Redesigning a minibinder against RecX

The starting design was a helical minibinder of 82 residues, with its first two helices lying against regulatory protein RecX from flowering plants (Mesangiospermae).

Target sequence: MWRIWQLNCFAGRAFTALELRKKLHGKRYPLHIIDSVIADVKCKGLLNDDFYAESFSRSRWLTANWGPRRIKQALAQKGVSETVANKATKQVFEEDDPDMSNQDMLHGMSKSSMDRLFVQASKQWLRGQDASPEKRKARIIRWLQYRGFSWGVTGFILKKLQSQFPP

Starting binder sequence: MIDINDADKLIYLAYEFMEKYGGADSEDMEEVKERYEQFMNAVFRLEDSDDDDEDELEEELERASLEFIEAMIKVAEKEEKQ

Predicted complex (target, then binder):
């Protein structure tokens, strides 16, 4: 029963080790049982922080336009190590194809990822065209920083927006 | 106490700072970048929080904001003195 319950719960979605521990603790299982369950699930390969981190990272990037820093902070709160989180965001933002060279990267993002971000930023820029130039600029800076993009990415996007959509 | 409106002002100030000093290659500039990271992480935690932890997260945001401001001042003062 215990092992079957664990498998059914895990099959519903990916978990980190921390999430599984919290869920079992909330069900009031004894700590030694919780420890045994987590060890057994890990031994069977049913708990994989690398897989969780990449899936989470790709989902947040594609659905919410989250950048690497926002994603890494959220993964840290879920108990994913910095090493695993760095690997996951690199796979999402820097390597769209495993065979691609890093020499086409700009500010830690592949060309395709940067082009996707520019399209989304353009939508935000055009929605604010009735504001003063300084307010439009501040809005885009805030939009990018709250999503966790670097200053390099922010500067590149802003310059490109101003070039493509001049006053 | 620093709130979200103050954080937006600090983010824009950080942008202006990076425009002026962002090319500096120094340990102090690396500290500015690290303190900005910590400040933004505090912003993210506050934005993602429920009301239960808000006081603790606001205190962390205030501390991280002050440390970031101090780091920026240190760079600006050195650049003015050469």
């Amino acid at each position: 029963m215990w092992r079957i319950w664990q498998l059914n719960c895990f099959a519903g979605r990916a978990f980190t080790a921390l999430e599984l521990r919290k869920k079992l603790h909330g069900k009031r299982y004894p700590l030694h049982i919780i420890d045994s369950v987590i060890a057994d699930v890990k031994c069977k390969g049913l708990l994989n922080d690398d897989f969780y981190a990449e899936s989470f990272s790709r989902s947040r990037w594609l659905t919410a336009n989250w950048g690497p820093r926002r994603i890494k902070q959220a993964l840290a709160q879920k108990g994913v190590s910095e090493t695993v989180a760095n690997k996951a965001t690199k796979q999402v933002f820097e390597e769209d194809d495993p065979d691609m060279s890093n020499q086409d990267m700009l500010h830690g993002m592949s060309k395709s990822s940067m082009d996707r971000l520019f399209v989304q930023a353009s939508k935000q820029w055009l929605r604010g065209q009735d504001a003063s130039p300084e307010k439009r600029k501040a809005r885009i800076i805030r939009w990018l920083q709250y999503r966790g993009f670097s200053w390099g990415v922010t500067g590149f996007i802003l310059k490109k927006l101003q070039s493509q959509f001049p006053p | 106490m620093i709130d979200i409106n103050d954080a937006d002002k600090l983010i824009y100030l950080a942008y202006e700072f990076m425009e002026k000093y962002g090319g500096a290659d120094s340990e102090d500039m690396e500290e500015v970048k690290e303190r900005y990271e910590q400040f933004m992480n505090a912003v993210f935690r506050l934005e993602d929080s429920d009301d239960d932890d808000e006081d603790e997260l606001e205190e962390e945001l205030e501390r991280a904001s002050l440390e970031f401001i101090e780091a920026m001042i240190k760079v600006a003062e050195k650049e003015e003195k050469q």

Helix 1 covered target residues A138, I141 and W151, helix 2 reached the target's basic R69 and R70, and both touched its Q145 and Y146. All structures and binding outcomes here were computed, not measured. Each step made replacements in the parent, the best binder up to that point.

The first step, A to L at position 14 with Y to F at position 15, gave a large predicted loss. Binder A14 had rested against target W151, which the bulkier leucine only grazed. F15 kept the tyrosine's packing partners, so poor fit at position 14 was plausible, though the missing hydroxyl could also have mattered.

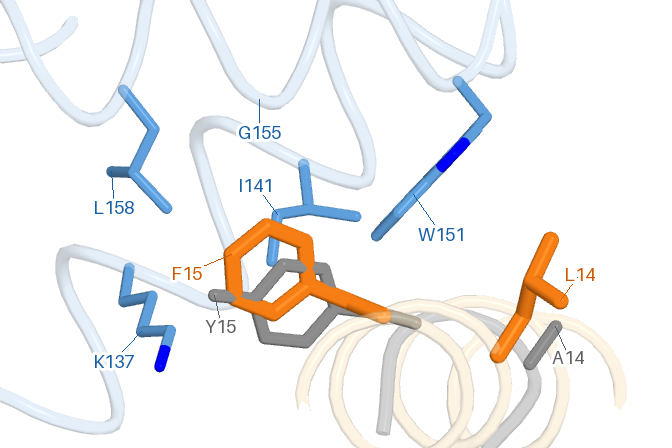
Positions 14 (A to L) and 15 (Y to F) near target K137, I141 and W151, with old side chains gray, new ones orange and target residues blue. Only one of the repeated predictions is pictured each time, with dashes for its possible hydrogen bonds; the text follows the consensus of the predictions, so the two can differ.

With Y to A at position 15 and R to D at position 45, the design was predicted to bind far more weakly, and could not be placed reliably. Binder Y15 had lain against target K137, I141, W151 and L158, whereas R45 hardly reached the target, making the lost ring the likelier cause.

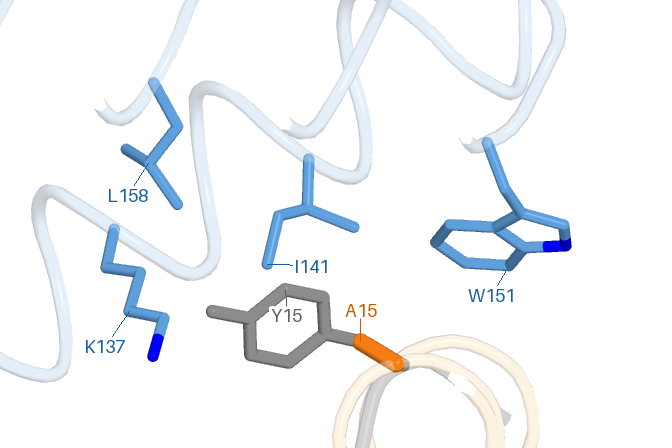
Y to A at position 15, with target K137, I141, W151 and L158.

Y to I at position 36 brought a predicted loss. This helix 2 tyrosine had touched target W151 and Q145, hydrogen bonding to the latter. Isoleucine, shorter and nonpolar, kept only the W151 contact, and the binder shifted.

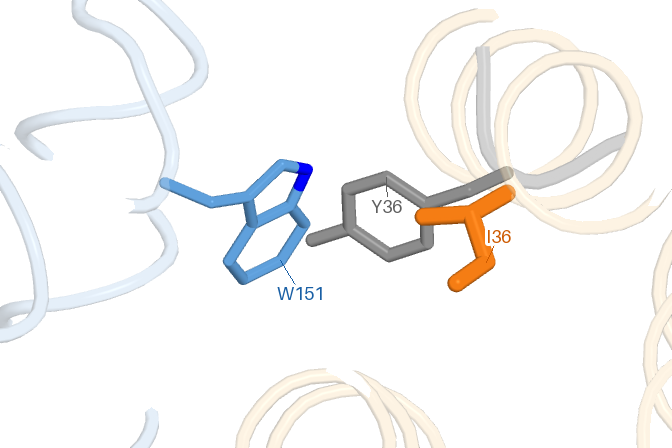
Y to I at position 36 beside target W151, with the old binder superposed on the new pose.

Pairing V to L at position 43 with E to H at position 47 left predicted binding about the same. Both positions still met target Y146. Histidine gave up the salt bridge to target R70, suggesting that this charge pair was dispensable.

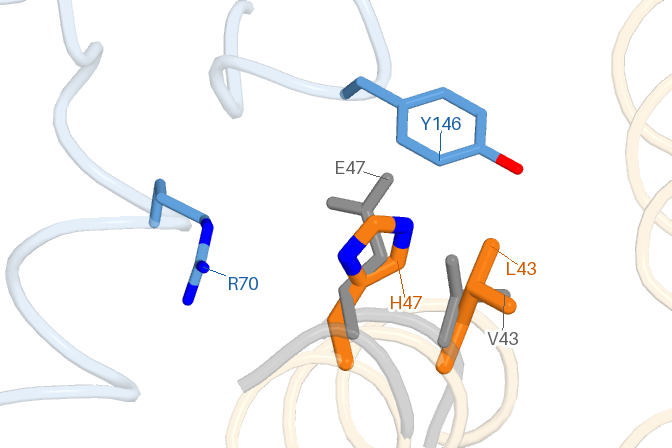
Positions 43 (V to L) and 47 (E to H), with target R70 and Y146.

Y to W at position 15 made little predicted difference. The indole still met target K137, I141 and W151, exchanging L158 for T154 and G155. Another large aromatic apparently covered this mostly hydrophobic surface equally well.

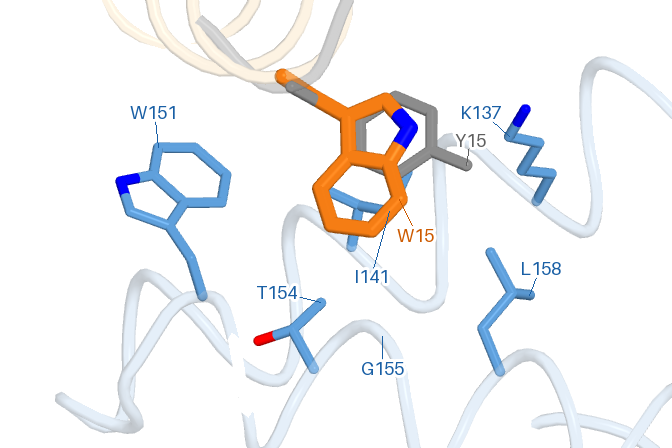
Y to W at position 15, among target I141, W151, T154 and G155.

F to W at position 44 produced a predicted gain and became the parent. On helix 2, phenylalanine had sat against target R70, Q73 and Y146. Tryptophan kept these, reached target R69 and G148, and hydrogen bonded to the Y146 backbone. Its broader ring and NH donor probably both helped.

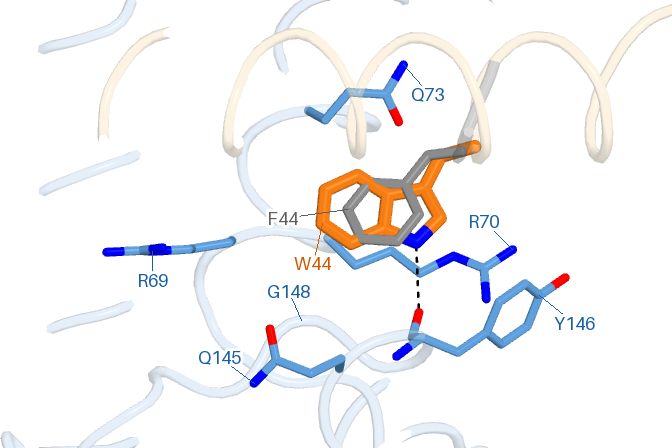
F to W at position 44, with target R69, R70, Y146 and G148.

Next came Y to D at position 15, Y to R at position 36 and W to S at position 44, a large predicted loss. No dependable complex emerged. Aromatic contacts on both helices had been removed together, so no single replacement could be blamed.

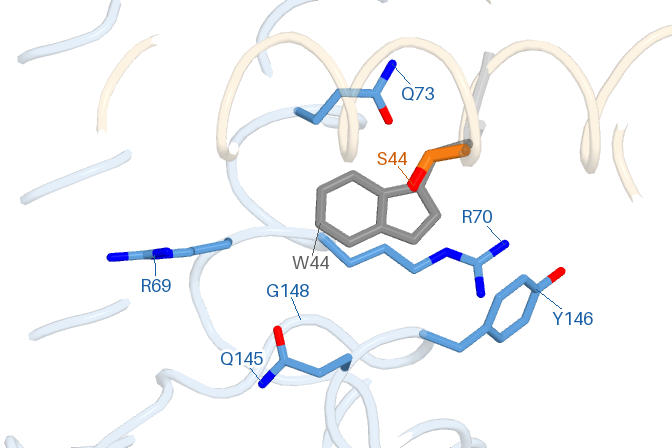
W to S at position 44, superposed on the parent's pose near target R70 and Y146.

Predicted binding held steady with R to I at position 45 and E to R at position 47. Isoleucine settled against target Q77, while arginine kept contact with target Y146 but lost the bridge to R70. Again that bridge seemed unnecessary.

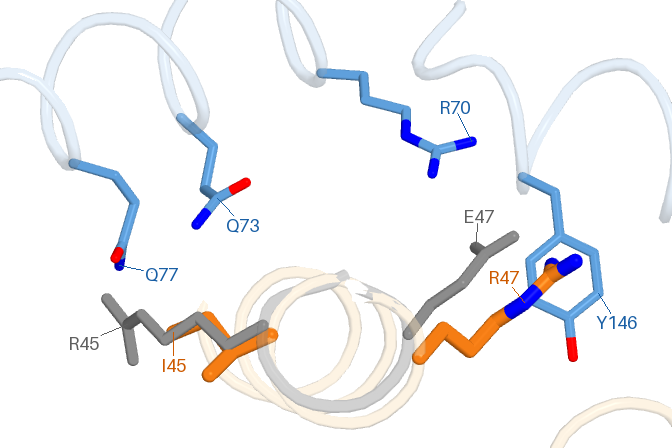
Positions 45 (R to I) and 47 (E to R), with target R70, Q77 and Y146.

A design carrying Y to F at position 36 and R to N at position 45 was predicted to bind more weakly. Phenylalanine preserved the packing but could not hydrogen bond to target Q145. Asparagine gained hydrogen bonds to target Q73 and Q77, while binder N41 lost touch with Q73. Taken with the earlier isoleucine at 36, this pointed to the tyrosine's hydroxyl.

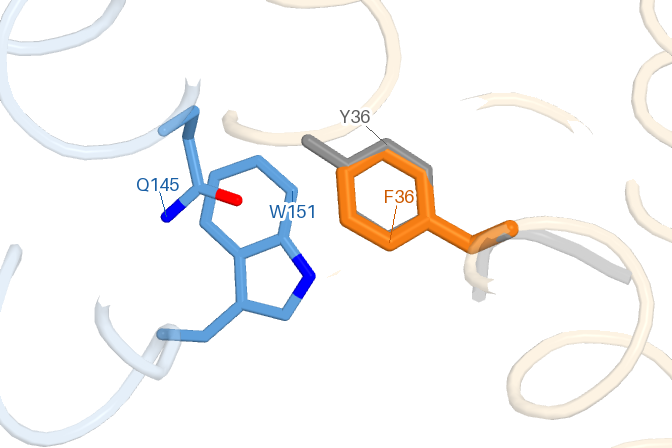
Y to F at position 36, with target Q145 and W151.

L to V at position 10, I to V at position 11 and M to E at position 18 together gave a predicted gain and were carried forward. Where isoleucine had touched only target Q145, the smaller V11 also met R142 and Y146, and binder D8 added packing and a backbone hydrogen bond to Y146. Position 10 stayed off the interface, and 18 stayed against target W151. Helix 1 may have seated more snugly.

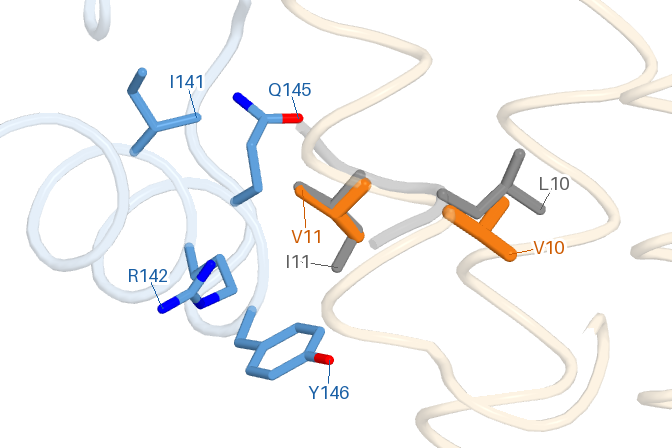
Positions 10 (L to V) and 11 (I to V), with target R142, Q145 and Y146.

The following step combined V to I at position 11, Y to L at position 15 and E to L at position 18, and was predicted to bind much more weakly. Position 11 retained only target Y146, while L18 still touched W151. L15 kept target I141 but lost W151 and the hydrogen bond to K137, probably because leucine lacks tyrosine's reach and polar tip.

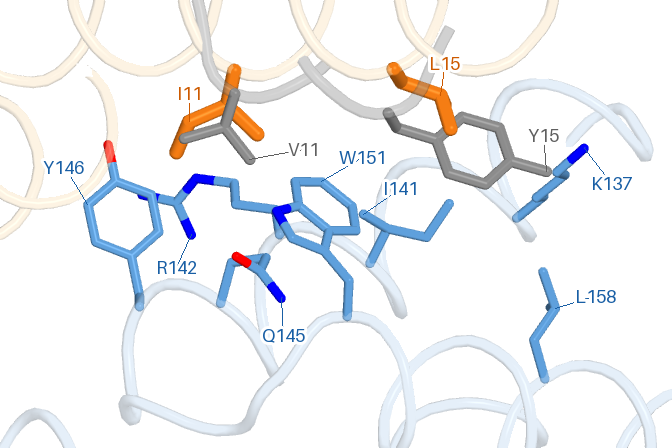
Positions 11 (V to I) and 15 (Y to L), with target K137, I141, Y146 and W151.

Alone, E to M at position 18 left the prediction essentially unchanged. Either side chain could lie against target W151, so the earlier gain more likely came from position 10 or 11. The parent kept E18.

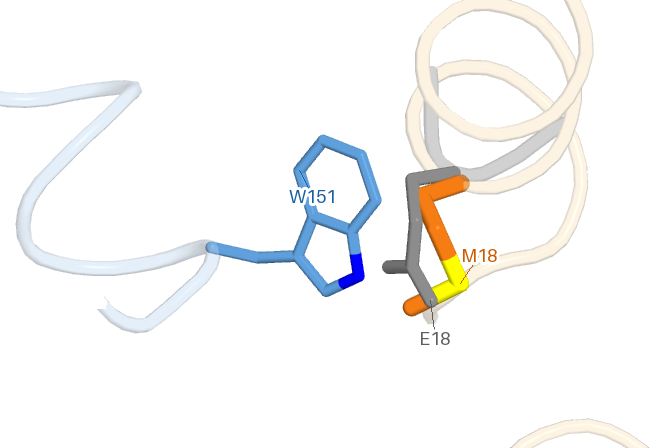
E to M at position 18, beside target W151.

D to K at position 8 with Y to D at position 15 caused a large predicted loss, leaving the binding mode uncertain. Binder D8 had hydrogen bonded to target Y146 beside R142, which might repel a lysine. Aspartate at 15 would also be a poor cover for target I141 and W151.

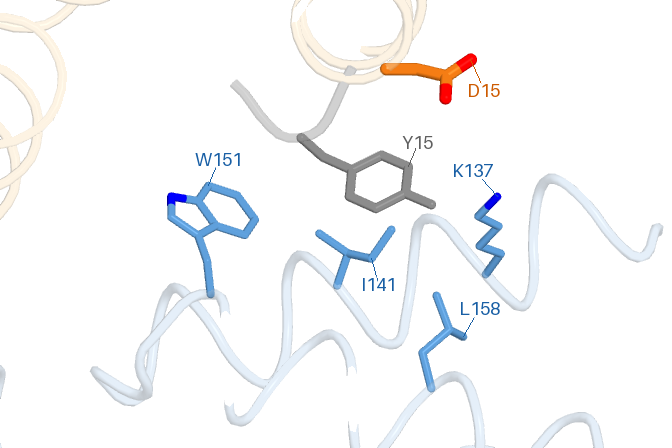
Y to D at position 15, superposed on the parent's pose near target I141 and W151.

E to D at position 37 and S to A at position 65 yielded no clear predicted change. Aspartate formed a salt bridge with target R69, which glutamate had only brushed in the parent, and position 65 on helix 3 stayed off the interface. The added charge pair evidently bought little.

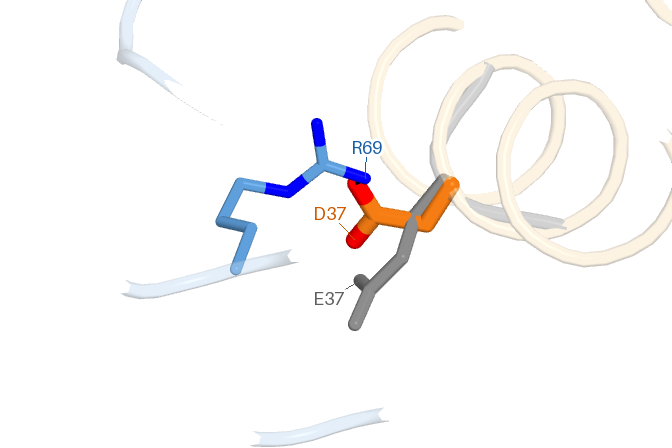
E to D at position 37, beside target R69.

Combining Y to K at position 15, E to D at position 37 and R to G at position 45 led to a large predicted loss. The bridge to target R69 formed again, but lysine lost target W151 and put a positive charge beside K137. Glycine made no lasting contact and may also have loosened helix 2.

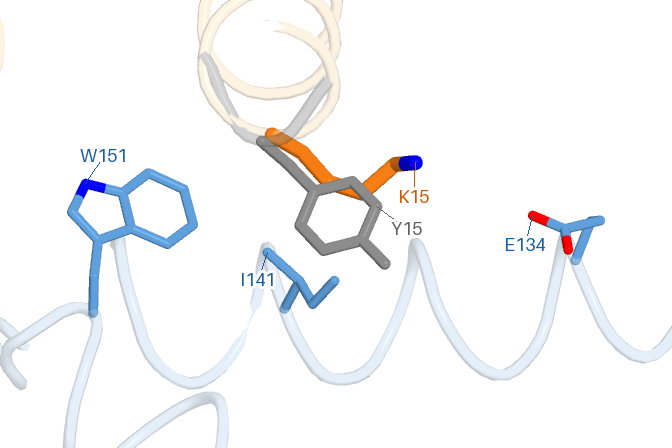
Y to K at position 15 near target E134, I141 and W151, with the old binder superposed on the new pose.

With Y to M at position 36 and W to Y at position 44, the design was predicted to bind more weakly. Methionine kept target W151 but lost Q145. Y44 hydrogen bonded to target R69 and the backbone of Q145 and G148, though it no longer packed against G148. Those new bonds apparently did not cover what the pair gave up.

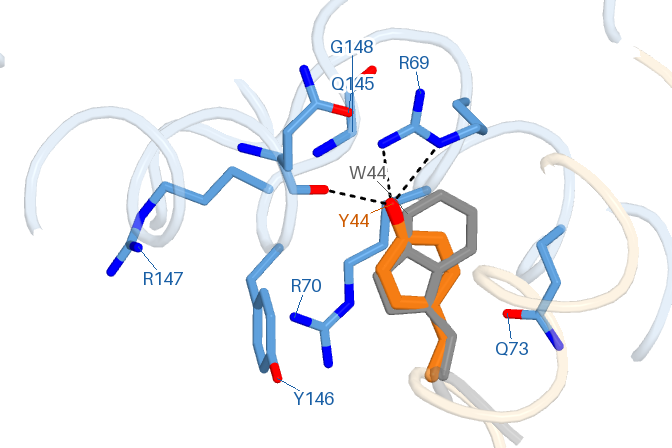
W to Y at position 44, with target R69, Q145, Y146 and G148.

W to E at position 44, by itself, gave a large predicted loss and no trustworthy placement. An acid might seem suited to target R69 and R70, but the site appeared to need the ring's broad surface more than a complementary charge.

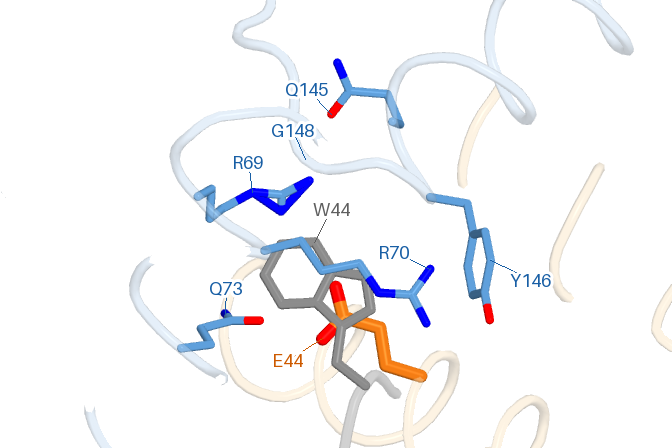
W to E at position 44, with target R69, R70 and Y146.

After Y to L at position 12 and I to V at position 69, the design was predicted to bind more tightly, and both replacements were kept. Leucine on helix 1 retained target A138 and I141 and added R142, perhaps fitting better along its aliphatic stem. Binder position 69, on helix 3, made no persistent target contact, so leucine was the likelier contributor, although it was never tested alone.

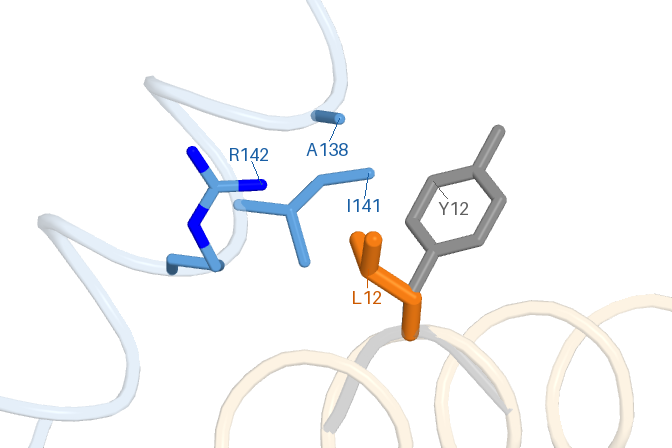
Y to L at position 12, with target A138, I141 and R142.

That design was the best overall, predicted to bind far more tightly than the start. It carried V10, V11, L12, E18, W44 and V69.

Final binder sequence: MIDINDADKVVLLAYEFEEKYGGADSEDMEEVKERYEQFMNAVWRLEDSDDDDEDELEEELERASLEFVEAMIKVAEKEEKQ

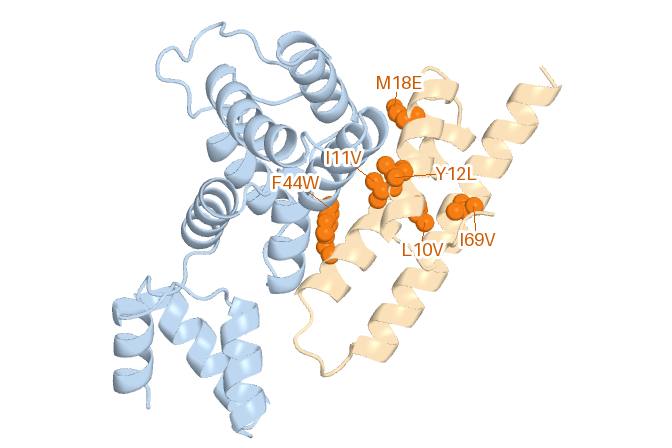
The final complex, with the target pale blue, the binder pale orange and side chains that differ from the start as orange spheres.

The predictions favor a binder built around three aromatics: tyrosine or tryptophan at 15 over target I141 and W151, tyrosine at 36 hydrogen bonding to target Q145, and tryptophan at 44 between target R70 and Y146. Less certainly, since these were changed in combination, they favor valine at 11, leucine at 12, alanine at 14 and aspartate at 8. Binder positions 18, 37, 43 and 47 tolerated some variation, and salt bridges from 37 or 47 seemed to add little. The changes to avoid are trading those aromatic rings for small, aliphatic or charged side chains and, probably, removing the hydroxyl at 36 or placing positive charge beside target K137 or R142.